# Shaping a nanobody against a RelE/ParE family toxin

Target, a type II toxin-antitoxin system RelE/ParE family toxin from the DPANN group: MVYAVFATENLKKELSKLSQQTQTKITKIFLQLKENPYVGDSLKYKFFREKRIKEKRLYYLIYENLSAVLVVAIGGKKTQQKTINHIIYYLSEYKKYMENLFKK

Starting nanobody, numbered sequentially along the chain: QVQLVESGGGLVQVGGSLRLSCVVSGSVSGFIFMGWYRQAPGKRREMVADIINNVVLYYAGSVKGRFTISRDNAKKTSYLQMNNVKPEDTGVYYCRLTFAGSYWGQGTQVTVSS

Predicted structure:
């Protein structure tokens, strides 16, 4: 099964500022998520996962009913818990966003 | 400073093919996310295809199997190959670039006729 992979606009802007070497690794991760989004480590929820990139972590949400993934954040080890809490706080907003993309 | 210029739009017969191009100009040292969107008359703009580097992330269900997004980094150009076009494909096609900011082209009209 192949998943659609989306990234938030703010995340796309953030990723675009990273080094070419890091961008290449992120591209490979997006390909992995497209084929199997469960390759990342599960966080609080089965649908909420992270993938490591050296000292950084890429955070994403799996929407199985839409066969889709939303990548929402990137951050370091020291900010991990703050990033997780922020994503959990906005889960319903992310869900609305994804559902609106697939209404048509 | 960054400009996106679409080209390749026009009139195409049902079942035909058309190739859209989007050239990025200006001070761009690299660009990672490119996408194609379209807006049909009386409808909202919708995402058609999205690509990160050379990895396709998304095709709309209505175009999957018929359209192909690609890019040529040396030419700073994204392409949308439209095959087996249908009347529903009529609309204005926009390319989009995310690089430090978010940029849109002015759009190119595609009209599918019987």
């Amino acid at each position: 099964m192949v998943y659609a992979v989306f990234a938030t606009e703010n995340l796309k802007k953030e990723l675009s500022k990273l080094s070419q070497q890091t961008q290449t690794k992120i591209t490979k991760i997006f390909l992995q998520l497209k084929e199997n989004p469960y390759v990342g480590d599960s966080l609080k929820y089965k649908f909420f996962r992270e993938k490591r990139i050296k000292e950084k972590r890429l955070y994403y949400l799996i929407y199985e009913n839409l066969s889709a993934v939303l990548v929402v954040a990137i951050g370091g080890k020291k900010t991990q818990q703050k990033t997780i809490n922020h994503i959990i706080y906005y889960l319903s907003e992310y869900k609305k966003y994804m559902e609106n993309l697939f209404k048509k | 400073q960054v400009q996106l210029v679409e080209s390749g739009g026009g009139l195409v017969q049902v079942g035909g093919s058309l190739r859209l191009s989007c050239v990025v100009s200006g001070s761009v040292s690299g660009f990672i996310f490119m996408g194609w969107y379209r807006q049909a008359p009386g409808k909202r703009r919708e995402m058609v295809a999205d690509i990160i580097n050379n990895v396709v992330l998304y095709y709309a269900g209505s175009v999957k199997g018929r359209f192909t997004i690609s890019r040529d980094n040396a030419k700073k150009t994204s392409y949308l190959q439209m095959n087996n076009v249908k009347p529903e494909d009529t609309g204005v096609y926009y390319c989009r670039l995310t690089f430090a900011g978010s940029y849109w082209g002015q759009g190119t009209q595609v009209t599918v006729s019987s």

All structures and binding effects here are computed predictions, not measurements.

## CDR1 and CDR2 against the target's helices

Problem 1. Binder I52 packs against target T27 and F30. What would you expect from I52V?

Solution. Expect roughly unchanged binding, so the starting design remains the current lead. Valine keeps F30 but loses T27, while binder F31 takes over from I32 at target Q23. The extra carbon of isoleucine seems dispensable.

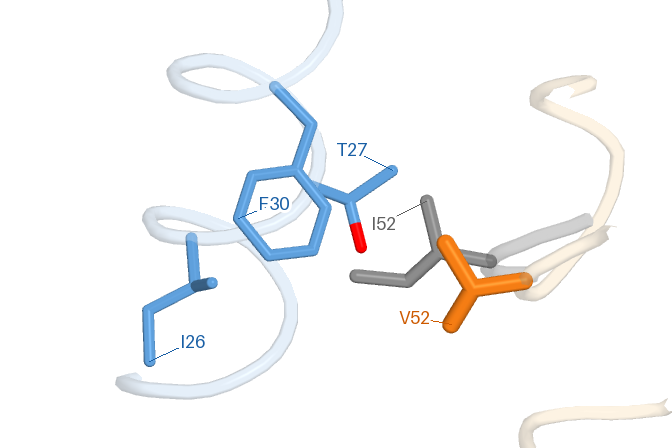
I52V beside target I26, T27 and F30, with the old side chain gray, the new one orange and target residues blue. Only one of the repeated predictions is pictured each time, with dashes for its possible hydrogen bonds; the text follows the consensus of the predictions, so the two can differ.

Problem 2. Binder I32 rests on target S16 and Q23, and binder V55 on target T27 and L31. Do I32Y and V55W together push predicted affinity up or down?

Solution. Sharply down, with no reliable binding arrangement. Large rings may crowd these sites, though either mutation could be responsible.

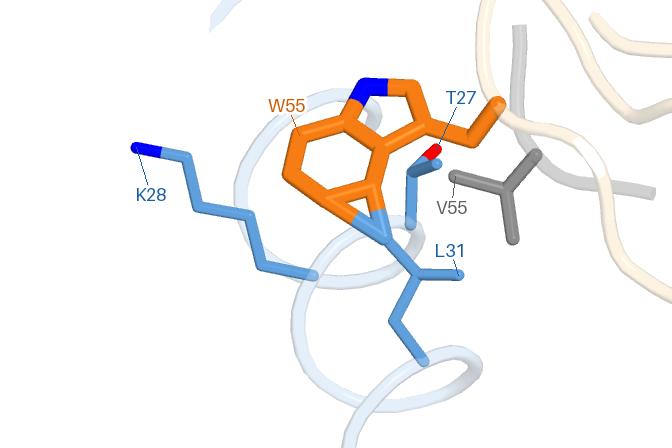
V55W beside target T27, K28 and L31.

Problem 3. Binder G30 has no steady target contact, and binder I52 meets target T27 and F30. Would swapping the current lead for the G30S, I52L variant improve predicted binding?

Solution. Yes, and it becomes the current lead. S30 grazes target Q20 and L52 keeps target F30. Binder F31 settles against target L15 and Q23 as I32 loses its contacts. Serine may steady CDR1, or leucine may fit better, but neither is tested alone.

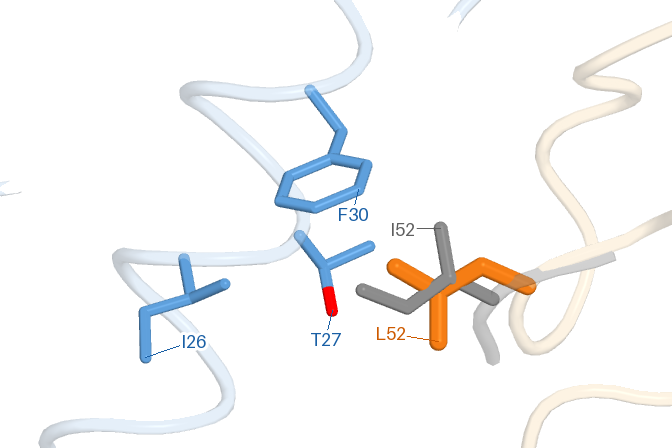
I52L beside target I26, T27 and F30.

Problem 4. Binder F33 packs against target K12 and F30. Is F33L a predicted gain, a loss or neutral?

Solution. A large loss, leaving no dependable model of the complex. Leucine is hydrophobic too, so the site probably needs a broad, flat ring to cover the lysine's carbon chain and the target's phenylalanine.

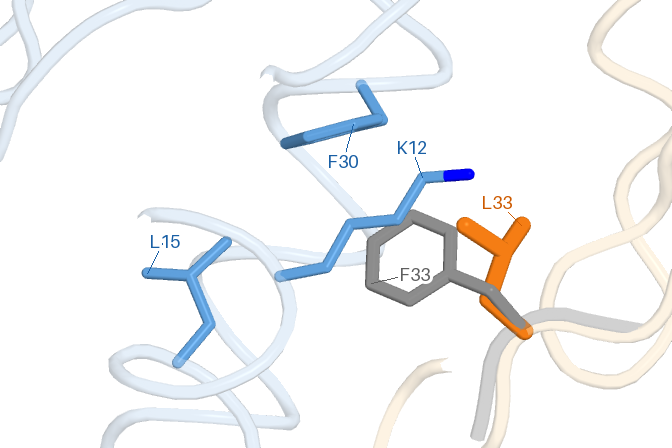
F33L laid onto the earlier design's pose, with target K12, L15 and F30.

Problem 5. Binder S30 and G101 brush target Q20 and K13, respectively. Binder L52 packs on target F30, and binder V56 makes a backbone hydrogen bond to target K34. Is a variant with S30V, L52I, V56L and G101L predicted to outperform the current lead?

Solution. No, it underperforms badly and finds no convincing placement. Isoleucine at 52 was tolerated earlier, so suspicion falls on the added hydrophobic bulk at the other positions, without singling one out.

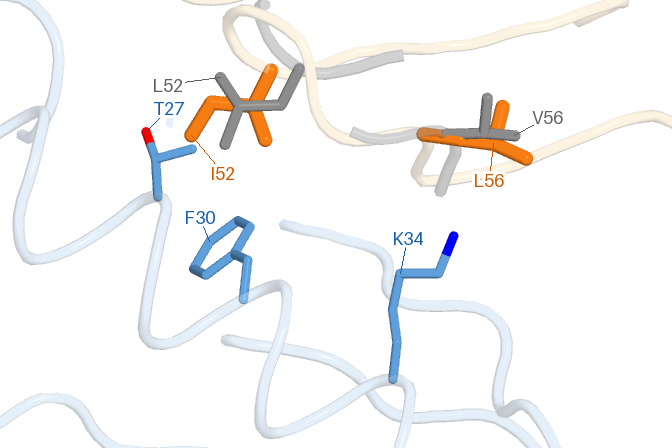
L52I and V56L with target T27, F30 and K34.

Problem 6. Binder F33 still lies against target K12 and F30. What is the predicted outcome of F33Y?

Solution. A reduction in binding. Tyrosine keeps both contacts, so these do not explain the drop. Its hydroxyl may sit poorly in a largely nonpolar spot.

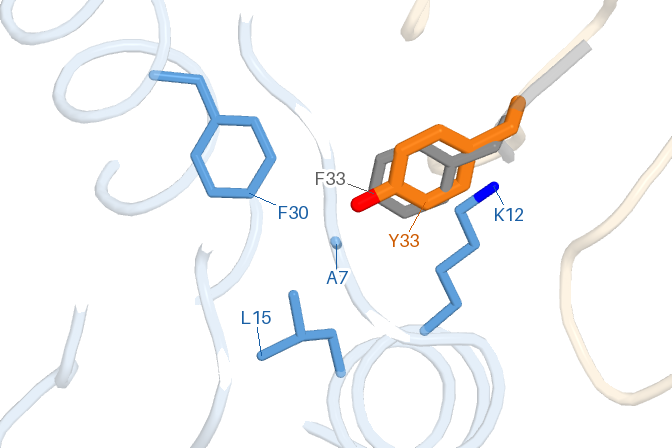
F33Y among target A7, K12, L15 and F30.

## CDR3 near target S16

Problem 7. Binder F99 makes only glancing contact with target S16. What would you expect from F99S?

Solution. Expect much stronger binding, and this variant becomes the current lead. S99 forms a backbone hydrogen bond to target S16. Removing a bulky ring that contributed little contact may let the loop settle closer to the helix.

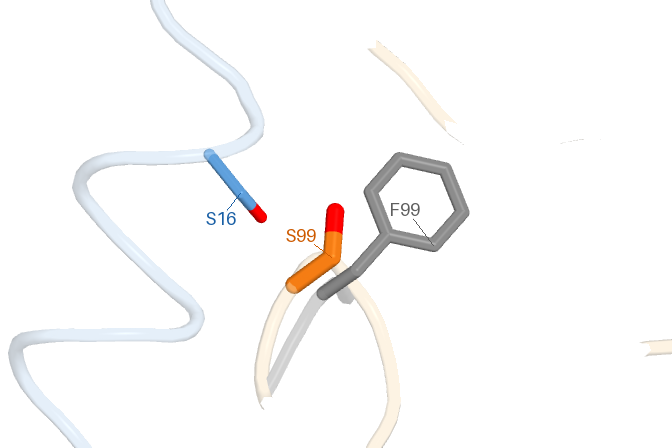
F99S beside target S16.

Problem 8. Binder A100 also makes a backbone hydrogen bond to target S16. Does A100G move predicted affinity up or down?

Solution. Down, so the mutation is set aside. G100 keeps its bond, but binder S99 loses its own, and new contacts with target L15 and T27 do not compensate. Glycine may make the loop too flexible in this setting.

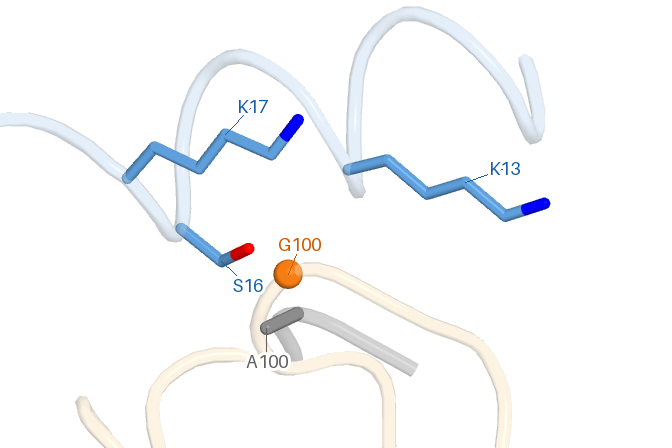
A100G with target K13, S16 and K17.

## The surface around target K12 and F30

Problem 9. Binder F33 sits against target K12 and F30. Would adopting F33E improve predicted binding?

Solution. No, it is a major setback, and the binder cannot be placed with confidence. Glutamate could in principle pair with lysine, but it probably sacrifices ring packing and puts a charge against target F30.

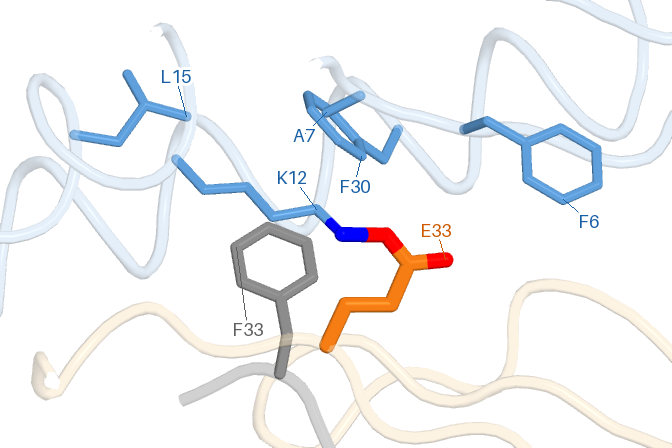
F33E among target F6, A7, K12, L15 and F30.

Problem 10. Binder I32 has no steady contact, and F33 packs on target K12 and F30. Binder V56 and A100 make backbone hydrogen bonds to target K34 and S16, respectively. Is combining I32V, F33W, V56P and A100G a predicted gain, a loss or neutral?

Solution. A gain, and all four enter the current lead. W33 reaches target L15 as well as K12 and F30. P56 keeps the bond to K34, V32 has no steady contact, and G100 only skims target K13 and S16. Binder N53 gains a hydrogen bond to target T27. However, target K12 loses its salt bridge with binder D50 and lies near the like-charged binder R96.

The larger ring or a proline-stiffened CDR2 could explain the gain, but neither is isolated. A100G was unfavorable alone and may simply be carried along.

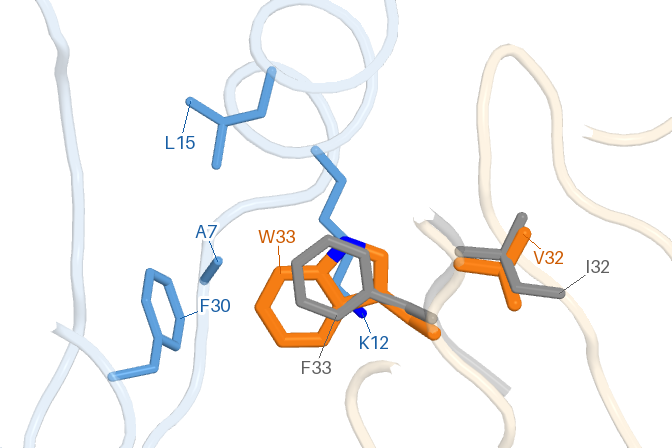
F33W and I32V with target A7, K12, L15 and F30.

Problem 11. Binder W33 covers target K12, L15 and F30, while binder R96 forms a salt bridge with target E9 and lies near K12. Is the W33E, R96Y variant predicted to outperform the current lead?

Solution. No, it falls far behind, with no trustworthy bound structure. Glutamate at 33 was already damaging alone, so the cost of removing the arginine remains unknown.

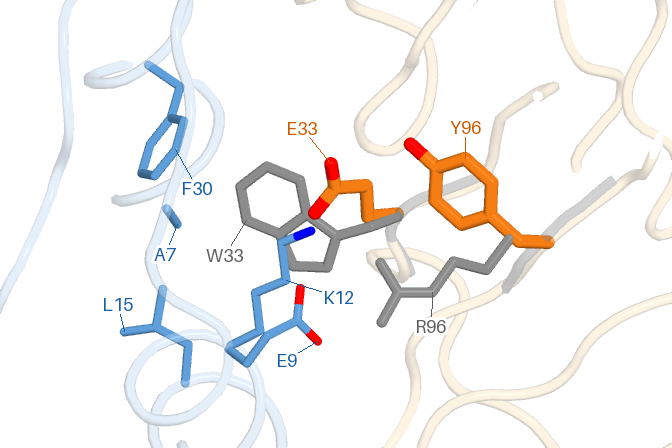
W33E and R96Y laid onto the earlier design's pose, with target A7, E9, K12, L15 and F30.

## The target's first strand and the neighboring helices

Problem 12. Binder L57 pairs backbones with target V5 and packs on V5 and F30, while binder Y58 rests on target A4, F6 and F102. Binder T98 meets target K12, and G100 skims target K13 and S16. What is the predicted outcome of L57V, Y58R, T98F and G100E together?

Solution. A steep reduction, and no clear binding mode emerges. Shortening L57 and putting a charge on Y58's hydrophobic patch could both weaken the hold on the strand, but the two CDR3 mutations may share the blame.

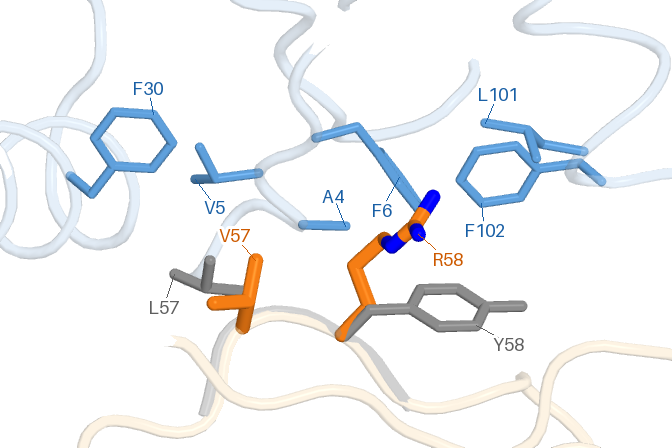
L57V and Y58R laid onto the earlier design's pose, with target A4, V5, F6, F30, L101 and F102.

Problem 13. Binder W33 contacts target K12, L15 and F30, and binder Y58 contacts target A4, F6 and F102. What would you expect from W33I with Y58L?

Solution. Expect much weaker binding, as the modelled complex becomes unreliable. Both rings give way to smaller aliphatic groups. Given the F33L result, position 33 could account for this by itself.

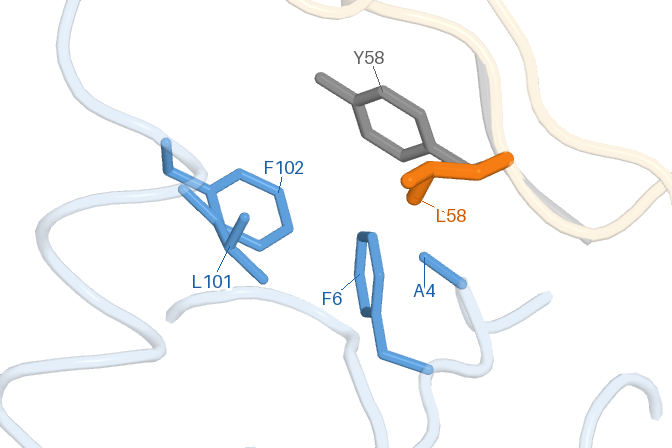
Y58L laid onto the earlier design's pose, with target A4, F6, L101 and F102.

Problem 14. Binder N53 hydrogen-bonds to target T27. Which way does N53P push predicted affinity?

Solution. Down. Proline only grazes T27, although binder L52 now packs against that threonine. Losing the polar partner, or constraining the turn, probably costs more than this packing returns.

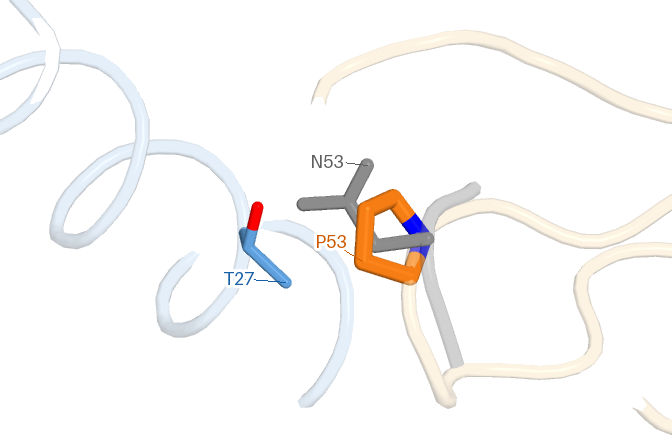
N53P beside target T27.

Problem 15. Binder Y58 packs on target A4, F6 and F102, and binder G100 lightly touches target K13 and S16. Would switching to the Y58F, G100H variant improve predicted binding?

Solution. No, it is a setback. F58 keeps all three partners, H100 reaches target K17, and binder D50 regains its salt bridge with target K12. The contacts do not explain the decline, which could come from either mutation.

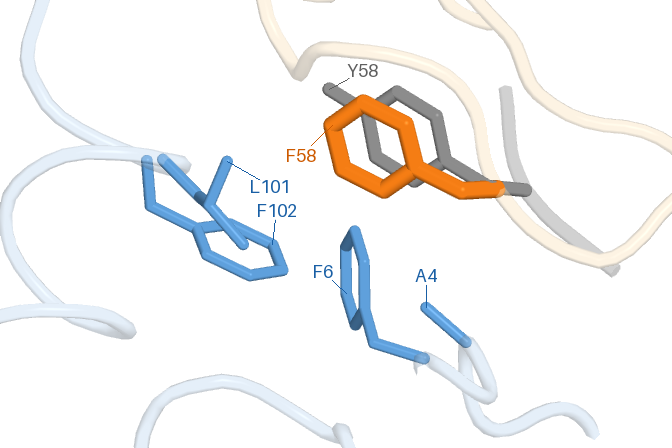
Y58F with target A4, F6, L101 and F102.

Problem 16. Binder T98 packs against target K12. Is T98I a predicted gain, a loss or neutral?

Solution. A loss. Isoleucine touches both target K12 and K13, and the binder's D50 salt bridge returns. However, binder N53 loses target T27 and binder Y58 loses target A4. The larger side chain may nudge the nanobody away from those CDR2 contacts.

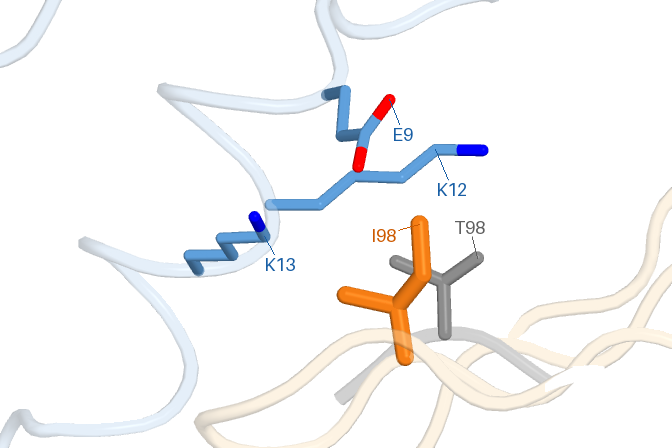
T98I with target E9, K12 and K13.

## What this target wants from a binder

The best design comes from trial 10 and is predicted to bind far better than the start. It carries G30S, I32V, F33W, I52L, V56P, F99S and A100G.

Final sequence: QVQLVESGGGLVQVGGSLRLSCVVSGSVSSFVWMGWYRQAPGKRREMVADILNNVPLYYAGSVKGRFTISRDNAKKTSYLQMNNVKPEDTGVYYCRLTSGGSYWGQGTQVTVSS

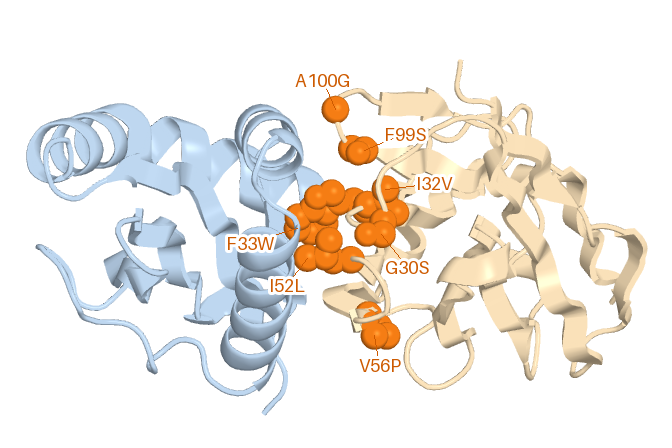
The final complex, with the target pale blue, the binder pale orange and side chains that differ from the start as orange spheres.

The predictions favor a large aromatic at binder position 33, tryptophan or phenylalanine, against target K12, L15 and F30. Beside it, binder F31 covers target L15, Q23 and I26.

In CDR2, they favor a medium aliphatic residue at 52 against target F30, and asparagine at 53 to hydrogen-bond with target T27. The best design also keeps binder V55 on target L31 and a backbone bond from 56 to target K34. Binder L57 pairs with target V5, while the Y58 ring and framework M47 pack on target F6. These positions are supported by contacts and combined mutations at most, so their preferences are less certain.

In CDR3, the predictions favor modest side chains: threonine at 98 and, most clearly, serine over phenylalanine at 99. Binder R96 supplies the salt bridge to target E9 throughout the leading designs.

They argue against aliphatic, acidic or hydroxyl-bearing replacements at 33, proline at 53, and adding bulk at several loop positions at once. An extra contact or a restored salt bridge does not by itself mean better predicted binding.